Client: The target is archease, a protein from Archaea, with this sequence: MERFRFFDHTADVGVEAYGSTLPQAFENAGAALFELITDTSKVRPALNREIEVEGEDLANLLYRWIESLVVIHDSERLVLSEFHVDLDEANLRLKALVAGEKFNPSVHEPRMVVKAMTYHLLNIEKEGQLYKLTFVVDI

The starting design is a 77-residue minibinder: QSVEEQVAEWARERDGESSAERAERALRSFPPGMPDEEAAEALERRADLYERFGDRRNAEAFRRLAREQAERARRSQ

Here is the predicted structure of the unmutated complex.
Amino acid sequence: MERFRFFDHTADVGVEAYGSTLPQAFENAGAALFELITDTSKVRPALNREIEVEGEDLANLLYRWIESLVVIHDSERLVLSEFHVDLDEANLRLKALVAGEKFNPSVHEPRMVVKAMTYHLLNIEKEGQLYKLTFVVDI
Amino acid sequence: QSVEEQVAEWARERDGESSAERAERALRSFPPGMPDEEAAEALERRADLYERFGDRRNAEAFRRLAREQAERARRSQ
Repeated sequence: MERFRFFDHTADVGVEAYGSTLPQAFENAGAALFELITDTSKVRPALNREIEVEGEDLANLLYRWIESLVVIHDSERLVLSEFHVDLDEANLRLKALVAGEKFNPSVHEPRMVVKAMTYHLLNIEKEGQLYKLTFVVDI
Repeated sequence: QSVEEQVAEWARERDGESSAERAERALRSFPPGMPDEEAAEALERRADLYERFGDRRNAEAFRRLAREQAERARRSQ
């Protein structure tokens, strides 16, 4: 009978981001997202954007943080290289100032197309004094 | 493959998905068993993000799908 078959499968990429503080881990998660997209060392912090999100728990807050960055990239064609996160853990609120510039193929290497933030493997844990954030994006 | 060809391919991958398809992809990425009411709220928040950053087509598509999930939730009561 059939020896094999092929099926459609969504490509994805997993990220682990670390920080000695939770805000730093969130900043590094944002940086990791944009390293998937381009070489951020070539991205000038010329334009600023403010982000405010709330979560139902810390993992949901991480989801909404990365989701916001994907939407900014998708809507404005911005690539980002600077991330400053203020985190109100008690109220599960995040405020951020991010900076970057419009995608310019003369300067910015096109790497991956990030299509969506997902809930797959979404996790936050603390190992000793180190925070580890895990998330997966569709590409 | 030249840089210009890479950029063109990158743009085609992003533009090859309609706003409606993008909204459906987001819905499929939600945890299995998420209540329709919660899915509607998540889609509406995404629509608000798109609108904040000037992306009316995506905002409209996400808001439309959110309304569909909200109506499913009401019919299931």

Where does it sit?

Consultant: Binder helix 3 lies against the target helix bearing Arg64, Glu67 and Val71. Helix 1 covers target Phe103, Pro105, Pro110 and Val113, while helix 2 and the following loop reach target Asp74, Lys115 and Tyr119. All structures and changes in binding here are computed, with none measured.

Client: Taking this design as the parent sequence, what do arginine 14 to methionine and phenylalanine 30 to valine do?

Consultant: Binder Arg14 hydrogen-bonds to target His73, pairs with Asp74 and touches Val113; binder Phe30 rests on target Tyr119. The prediction comes out about level, so the parent stays. Met14 packs against target His73 and Arg77, and binder Met34 joins Tyr119, which Val30 only grazes. New packing may offset the losses.

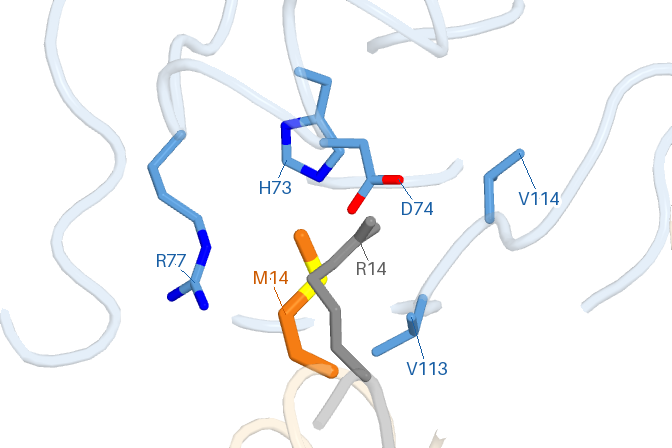
Arginine 14 to methionine near target His73, Asp74 and Arg77, with the old side chain gray, the new orange and target residues blue. Throughout, dashed lines are the polar contacts of just the one model drawn; the text counts only contacts that most of the models share.

Client: What about arginine 25 to leucine with arginine 46 to leucine?

Consultant: Binder Arg25 lies against target Lys115 and Ala116 and pairs with Asp138. Binder Arg46 hydrogen-bonds to target Tyr63 and pairs with Glu67. This variant comes out behind in the prediction, with no reliable placement. Leucine cannot form salt bridges, a plausible cause.

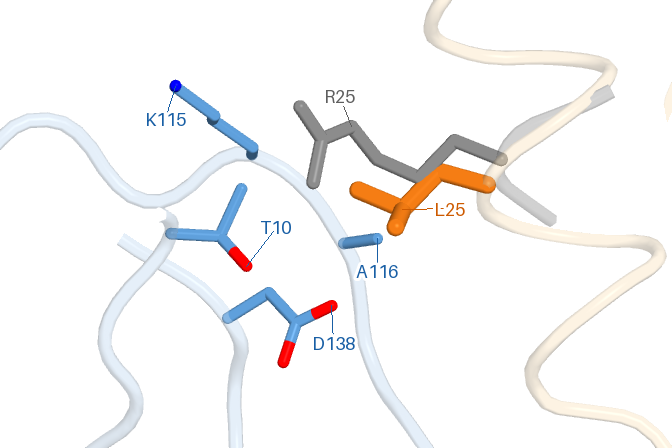
Arginine 25 to leucine near target Lys115, Ala116 and Asp138.

Client: And glutamine 6 to phenylalanine with alanine 42 to glutamate?

Consultant: Binder Gln6 brushes target Pro110, and Ala42 has no lasting contact. The pair comes out ahead in the prediction and becomes the parent sequence. Phe6 packs against Pro110, while Glu42 forms a salt bridge with target Arg64, despite nearby Glu56 and Glu67. Either addition could explain the gain.

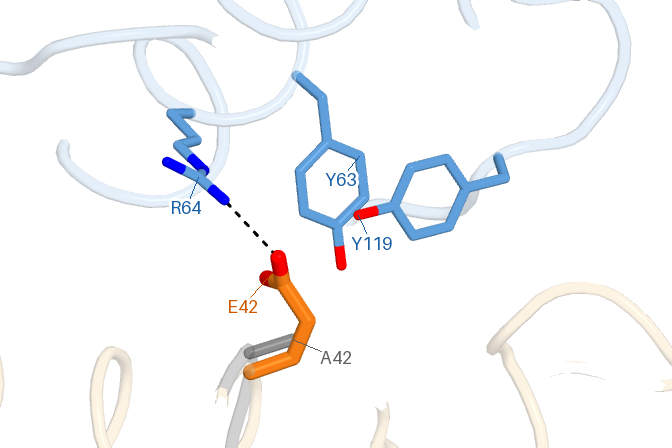
Alanine 42 to glutamate near target Tyr63, Arg64 and Tyr119.

Client: Next, arginine 14 to glycine, arginine 22 to leucine and leucine 49 to valine?

Consultant: In the binder, Arg14 bonds to the target's His73 backbone, Arg22 pairs with its Asp74, and Leu49 covers its Glu67 and Val71. The prediction puts this far behind, without a dependable pose. Losing polar bonds and bulk together probably hurts, and glycine may loosen the helix.

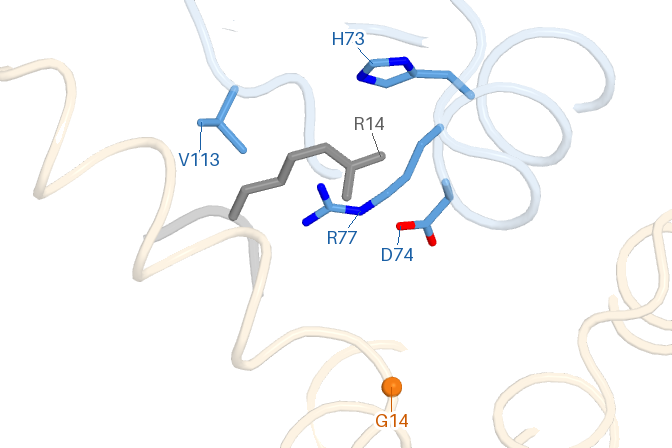
Arginine 14 to glycine, overlaid on the parent's pose, near target His73, Asp74 and Val113.

Client: How do glutamate 9 to valine and arginine 45 to tyrosine fare?

Consultant: Binder Glu9 has no regular partner; Arg45 leans on target Arg64, positive against positive. They come out behind in the prediction. Tyr45 keeps that packing and bonds to the target's Glu54 backbone, while Val9 stays clear. However, binder Trp10 leaves target Pro110 and binder Arg14 loses its His73 bond, so the cost may lie along helix 1.

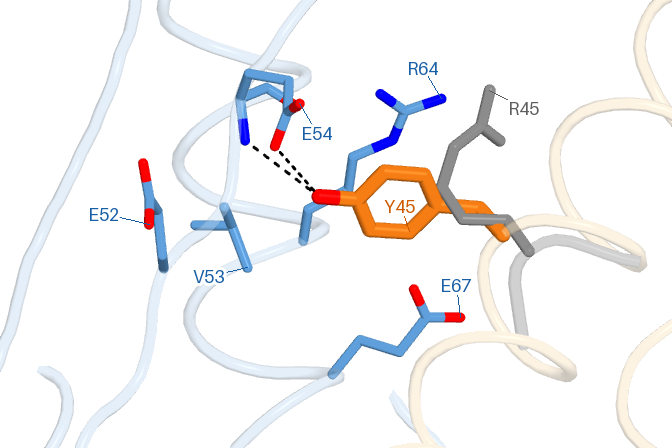
Arginine 45 to tyrosine near target Glu54 and Arg64.

Client: What of arginine 22 to histidine with proline 31 to tryptophan?

Consultant: Binder Arg22 pairs with target Asp74, and binder Pro31 sits on target Tyr119. This round falls far behind in the prediction. His22 only hydrogen-bonds to Asp74, Trp31 still meets Tyr119, and helix 1 loses contacts. The missing charge or a less rigid loop could be responsible.

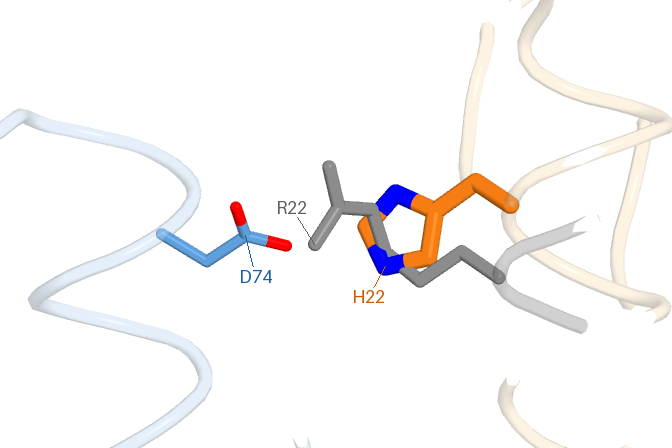
Arginine 22 to histidine beside target Asp74.

Client: And arginine 14 to alanine with proline 31 to leucine?

Consultant: Binder Arg14 touches target His73 and Val113, and Pro31 touches target Tyr119. The variant comes out far behind in the prediction and cannot be placed reliably. Alanine probably lacks the reach of arginine or methionine, and proline may be shaping the loop.

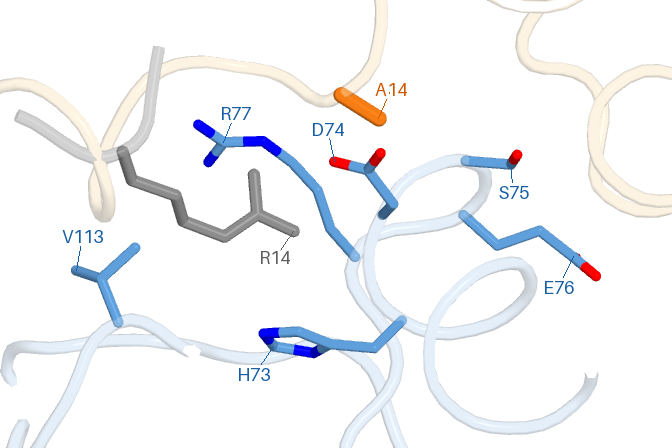
Arginine 14 to alanine, overlaid on the parent's pose, near target His73, Asp74 and Val113.

Client: How about valine 7 to glutamate and asparagine 58 to phenylalanine?

Consultant: Binder Val7 nestles against target Pro105 and Pro110; Asn58 has no persistent contact. In the prediction, these come out behind. Glu7 keeps only Pro105, and Phe58 skims target Asp74. Binder Trp10 shifts from target Phe103, Pro110 and Val113 to His73 and Arg77, suggesting that charge disturbs this nonpolar patch.

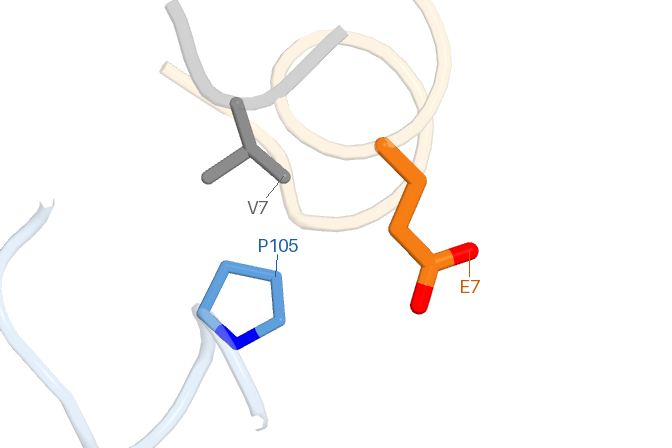
Valine 7 to glutamate near target Pro105, with the old binder overlaid on the new pose.

Client: What follows from phenylalanine 6 to tryptophan and proline 31 to threonine?

Consultant: Binder Phe6 rests on target Pro110, and Pro31 on target Tyr119. The prediction leaves the pair far behind, with no trustworthy pose. Every replacement of Pro31 so far accompanies a large setback, which implicates it, though never in isolation.

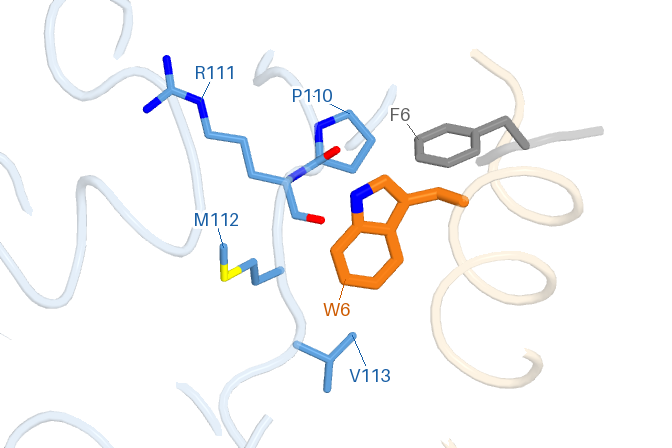
Phenylalanine 6 to tryptophan, overlaid on the parent's pose, near target Pro110 and Val113.

Client: Now valine 7 to methionine, arginine 45 to tyrosine and phenylalanine 53 to valine?

Consultant: Binder Val7 touches target Pro105 and Pro110, Arg45 abuts target Arg64, and Phe53 meets target Ile72. Together they come out ahead in the prediction, and all enter the parent sequence. Met7 keeps Pro105, binder Val53 settles on target Val71, and Tyr45 hydrogen-bonds to target Glu54 while packing on Arg64. Relieving repulsion may help, but Tyr45 also appears in a variant that falls behind, so it cannot take the credit alone.

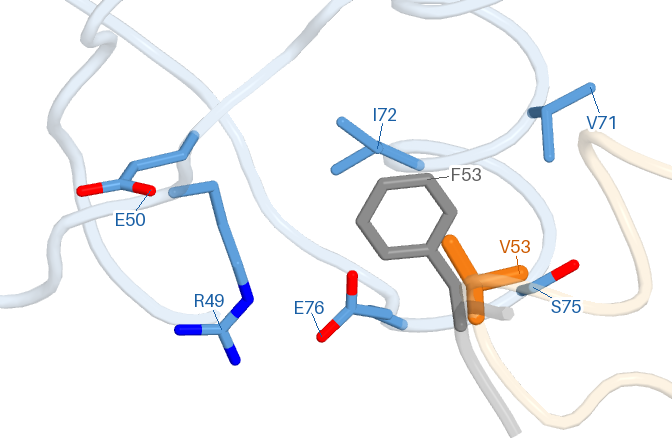
Phenylalanine 53 to valine near target Val71, Ile72 and Glu76.

Client: What about glutamate 41 to asparagine with glutamate 42 to histidine?

Consultant: Binder Glu41 sits near the like-charged target Glu56; Glu42 bonds to target Asn60 and pairs with Arg64. This comes out far behind in the prediction. Asn41 grazes Arg64, His42 hydrogen-bonds to target Arg64 and Tyr119, and binder Tyr45 loses a bond to target Glu54. Burying a polar ring may disturb this bonding network.

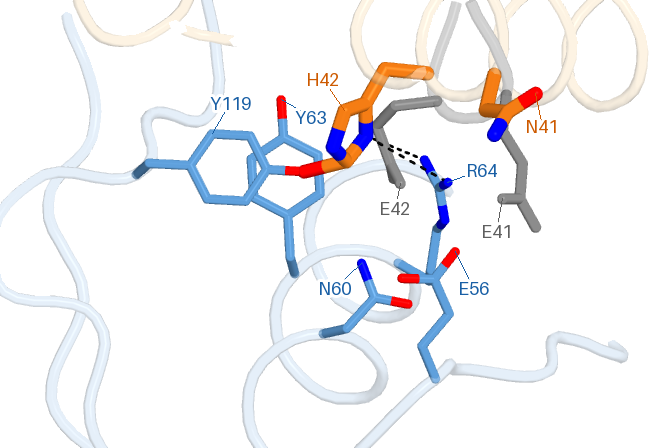
Glutamate 42 to histidine and glutamate 41 to asparagine near target Glu56, Asn60, Arg64 and Tyr119.

Client: And glutamate 13 to aspartate, arginine 25 to serine and tyrosine 50 to aspartate?

Consultant: Binder Glu13 has no stable contact, Arg25 skims target Lys115 and Ala116, and Tyr50 covers target Val71. These land far behind in the prediction, lacking a credible pose. Asp50 is a likely culprit, replacing a ring with negative charge near target Asp74.

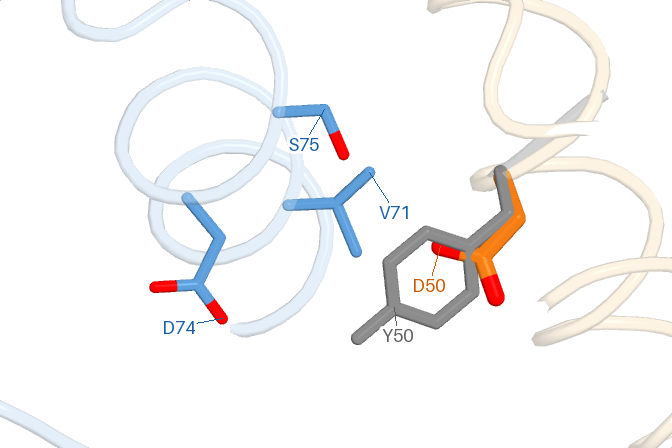
Tyrosine 50 to aspartate, overlaid on the parent's pose, near target Val71 and Asp74.

Client: How do phenylalanine 30 to alanine and leucine 49 to isoleucine compare?

Consultant: Binder Phe30 meets target Tyr119, and Leu49 spans target Glu67, Ser68 and Val71. They come out far behind in the prediction. Ala30 hardly reaches Tyr119, Ile49 loses Glu67, and binder Val53 leaves Val71. Since the Val30 variant holds level, I suspect isoleucine's branching, although alanine may simply be too small.

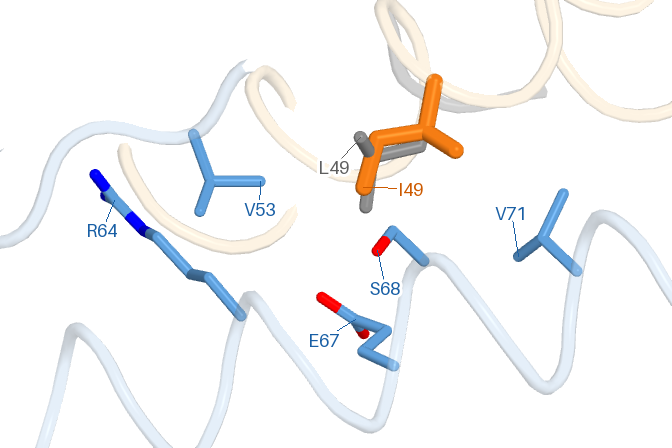
Leucine 49 to isoleucine near target Glu67, Ser68 and Val71.

Client: What do phenylalanine 6 to glutamine and glutamate 41 to arginine bring?

Consultant: Binder Phe6 now touches target Pro105, and Glu41 faces target Glu56. The prediction has this pair ahead, making it the parent sequence. The restored Gln6 makes no consistent contact, while Arg41 forms a salt bridge with Glu56. Turning repulsion into attraction is the likeliest explanation.

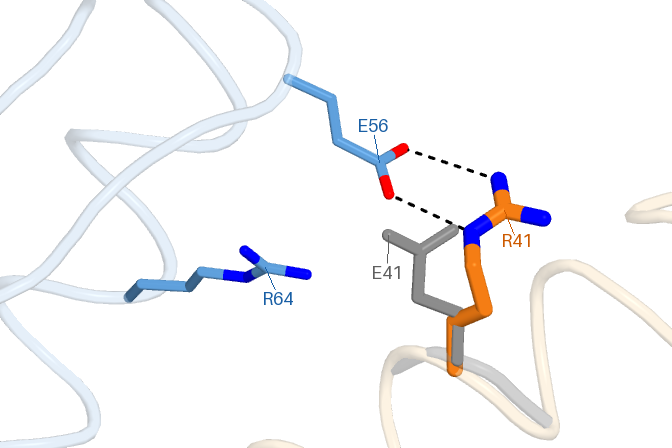
Glutamate 41 to arginine near target Glu56 and Arg64.

Client: And arginine 25 to tyrosine with valine 53 to alanine?

Consultant: Binder Arg25 lies against target Lys115, and binder Val53 against target Val71 and Glu76. The variant comes out behind in the prediction. Tyr25 packs on target Ala116 and bonds to Asp138, but Ala53 barely reaches its neighbours, and helix 1 loses target Pro105, Phe103 and Val113 contacts. That lost packing may outweigh the new bond.

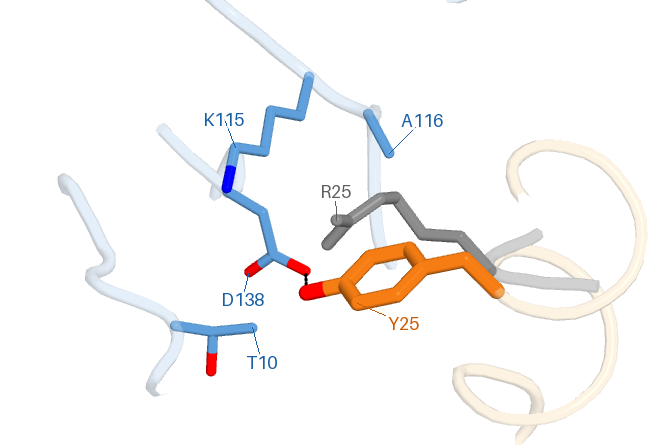
Arginine 25 to tyrosine near target Lys115, Ala116 and Asp138.

Client: What about arginine 14 to histidine and glutamate 42 to leucine?

Consultant: Binder Arg14 engages target His73 and Asp74; Glu42 engages target Asn60 and Arg64. The prediction is roughly even, and the parent stays. His14 packs on target Asp74 and Val113 and bonds to Arg77, while Leu42 packs on target Tyr63 and Tyr119. These contacts apparently compensate for the salt bridges.

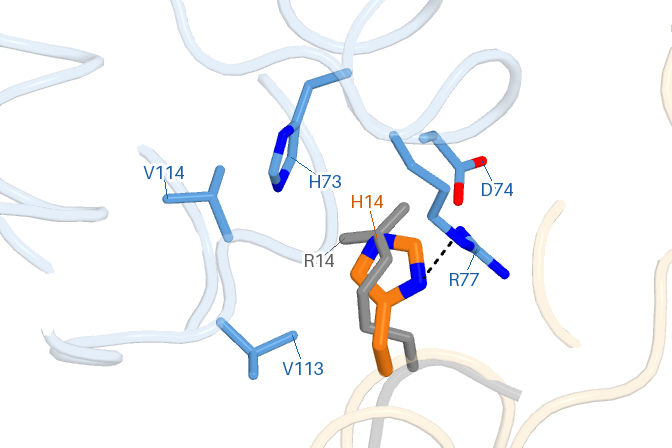
Arginine 14 to histidine near target His73, Asp74, Arg77 and Val113.

Client: And arginine 25 to methionine, tyrosine 50 to arginine and asparagine 58 to leucine?

Consultant: Binder Arg25 touches target Lys115. Tyr50 covers target Val71 and bonds to Asp74, which Asn58 brushes. This comes out far behind in the prediction, with no convincing placement. Both charges at position 50 accompany large setbacks, suggesting the ring matters, though Arg25 changes each time too.

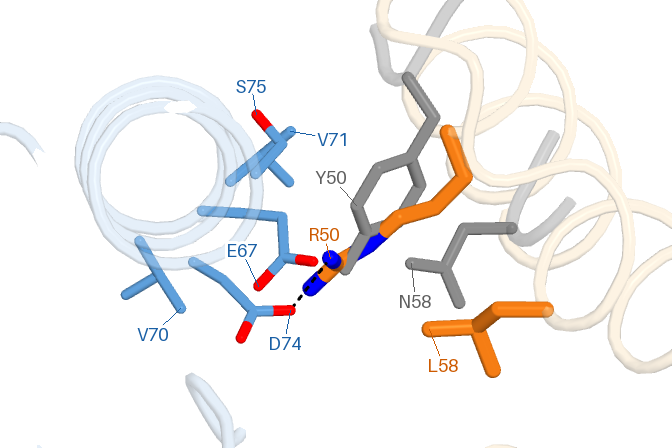
Tyrosine 50 to arginine and asparagine 58 to leucine near target Val71, Asp74 and Ser75.

Client: Which design is best overall?

Consultant: The parent sequence from round 14, which comes out far ahead of the start in the prediction, with a confidently modelled interface. It carries Met7, Arg41, Glu42, Tyr45 and Val53: QSVEEQMAEWARERDGESSAERAERALRSFPPGMPDEEAARELEYRADLYERVGDRRNAEAFRRLAREQAERARRSQ

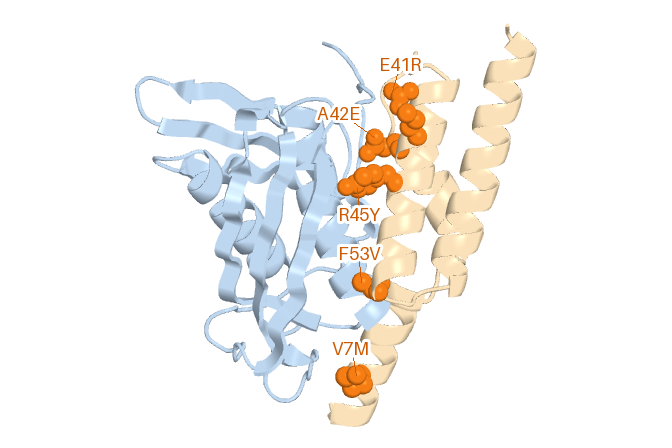
The final complex, with the target pale blue, the binder pale orange and side chains that differ from the start as orange spheres.

Client: So what does this target want from a binder?

Consultant: Along helix 3, the predictions favor complementary charges: binder Arg41, Glu42 and Arg46 facing target Glu56, Arg64 and Glu67, respectively, with Tyr45 reaching target Glu54. Leucine also seems acceptable at 42. Around target Val71, they favor packing from binder Leu49, Tyr50 and Val53.

Elsewhere they favor nonpolar Met7 and Trp10 on the target's Pro105 and Pro110 patch, Arg22 against target Asp74, and Pro31 on target Tyr119. Binder position 14 appears to need reach more than charge. Arg25 looks worth keeping, though its contacts do not explain why.

They argue against shrinking position 14 to glycine or alanine, replacing Pro31, putting valine or isoleucine at 49, or adding charge at 7 or 50. Because the mutations come in groups, each of these preferences remains an inference.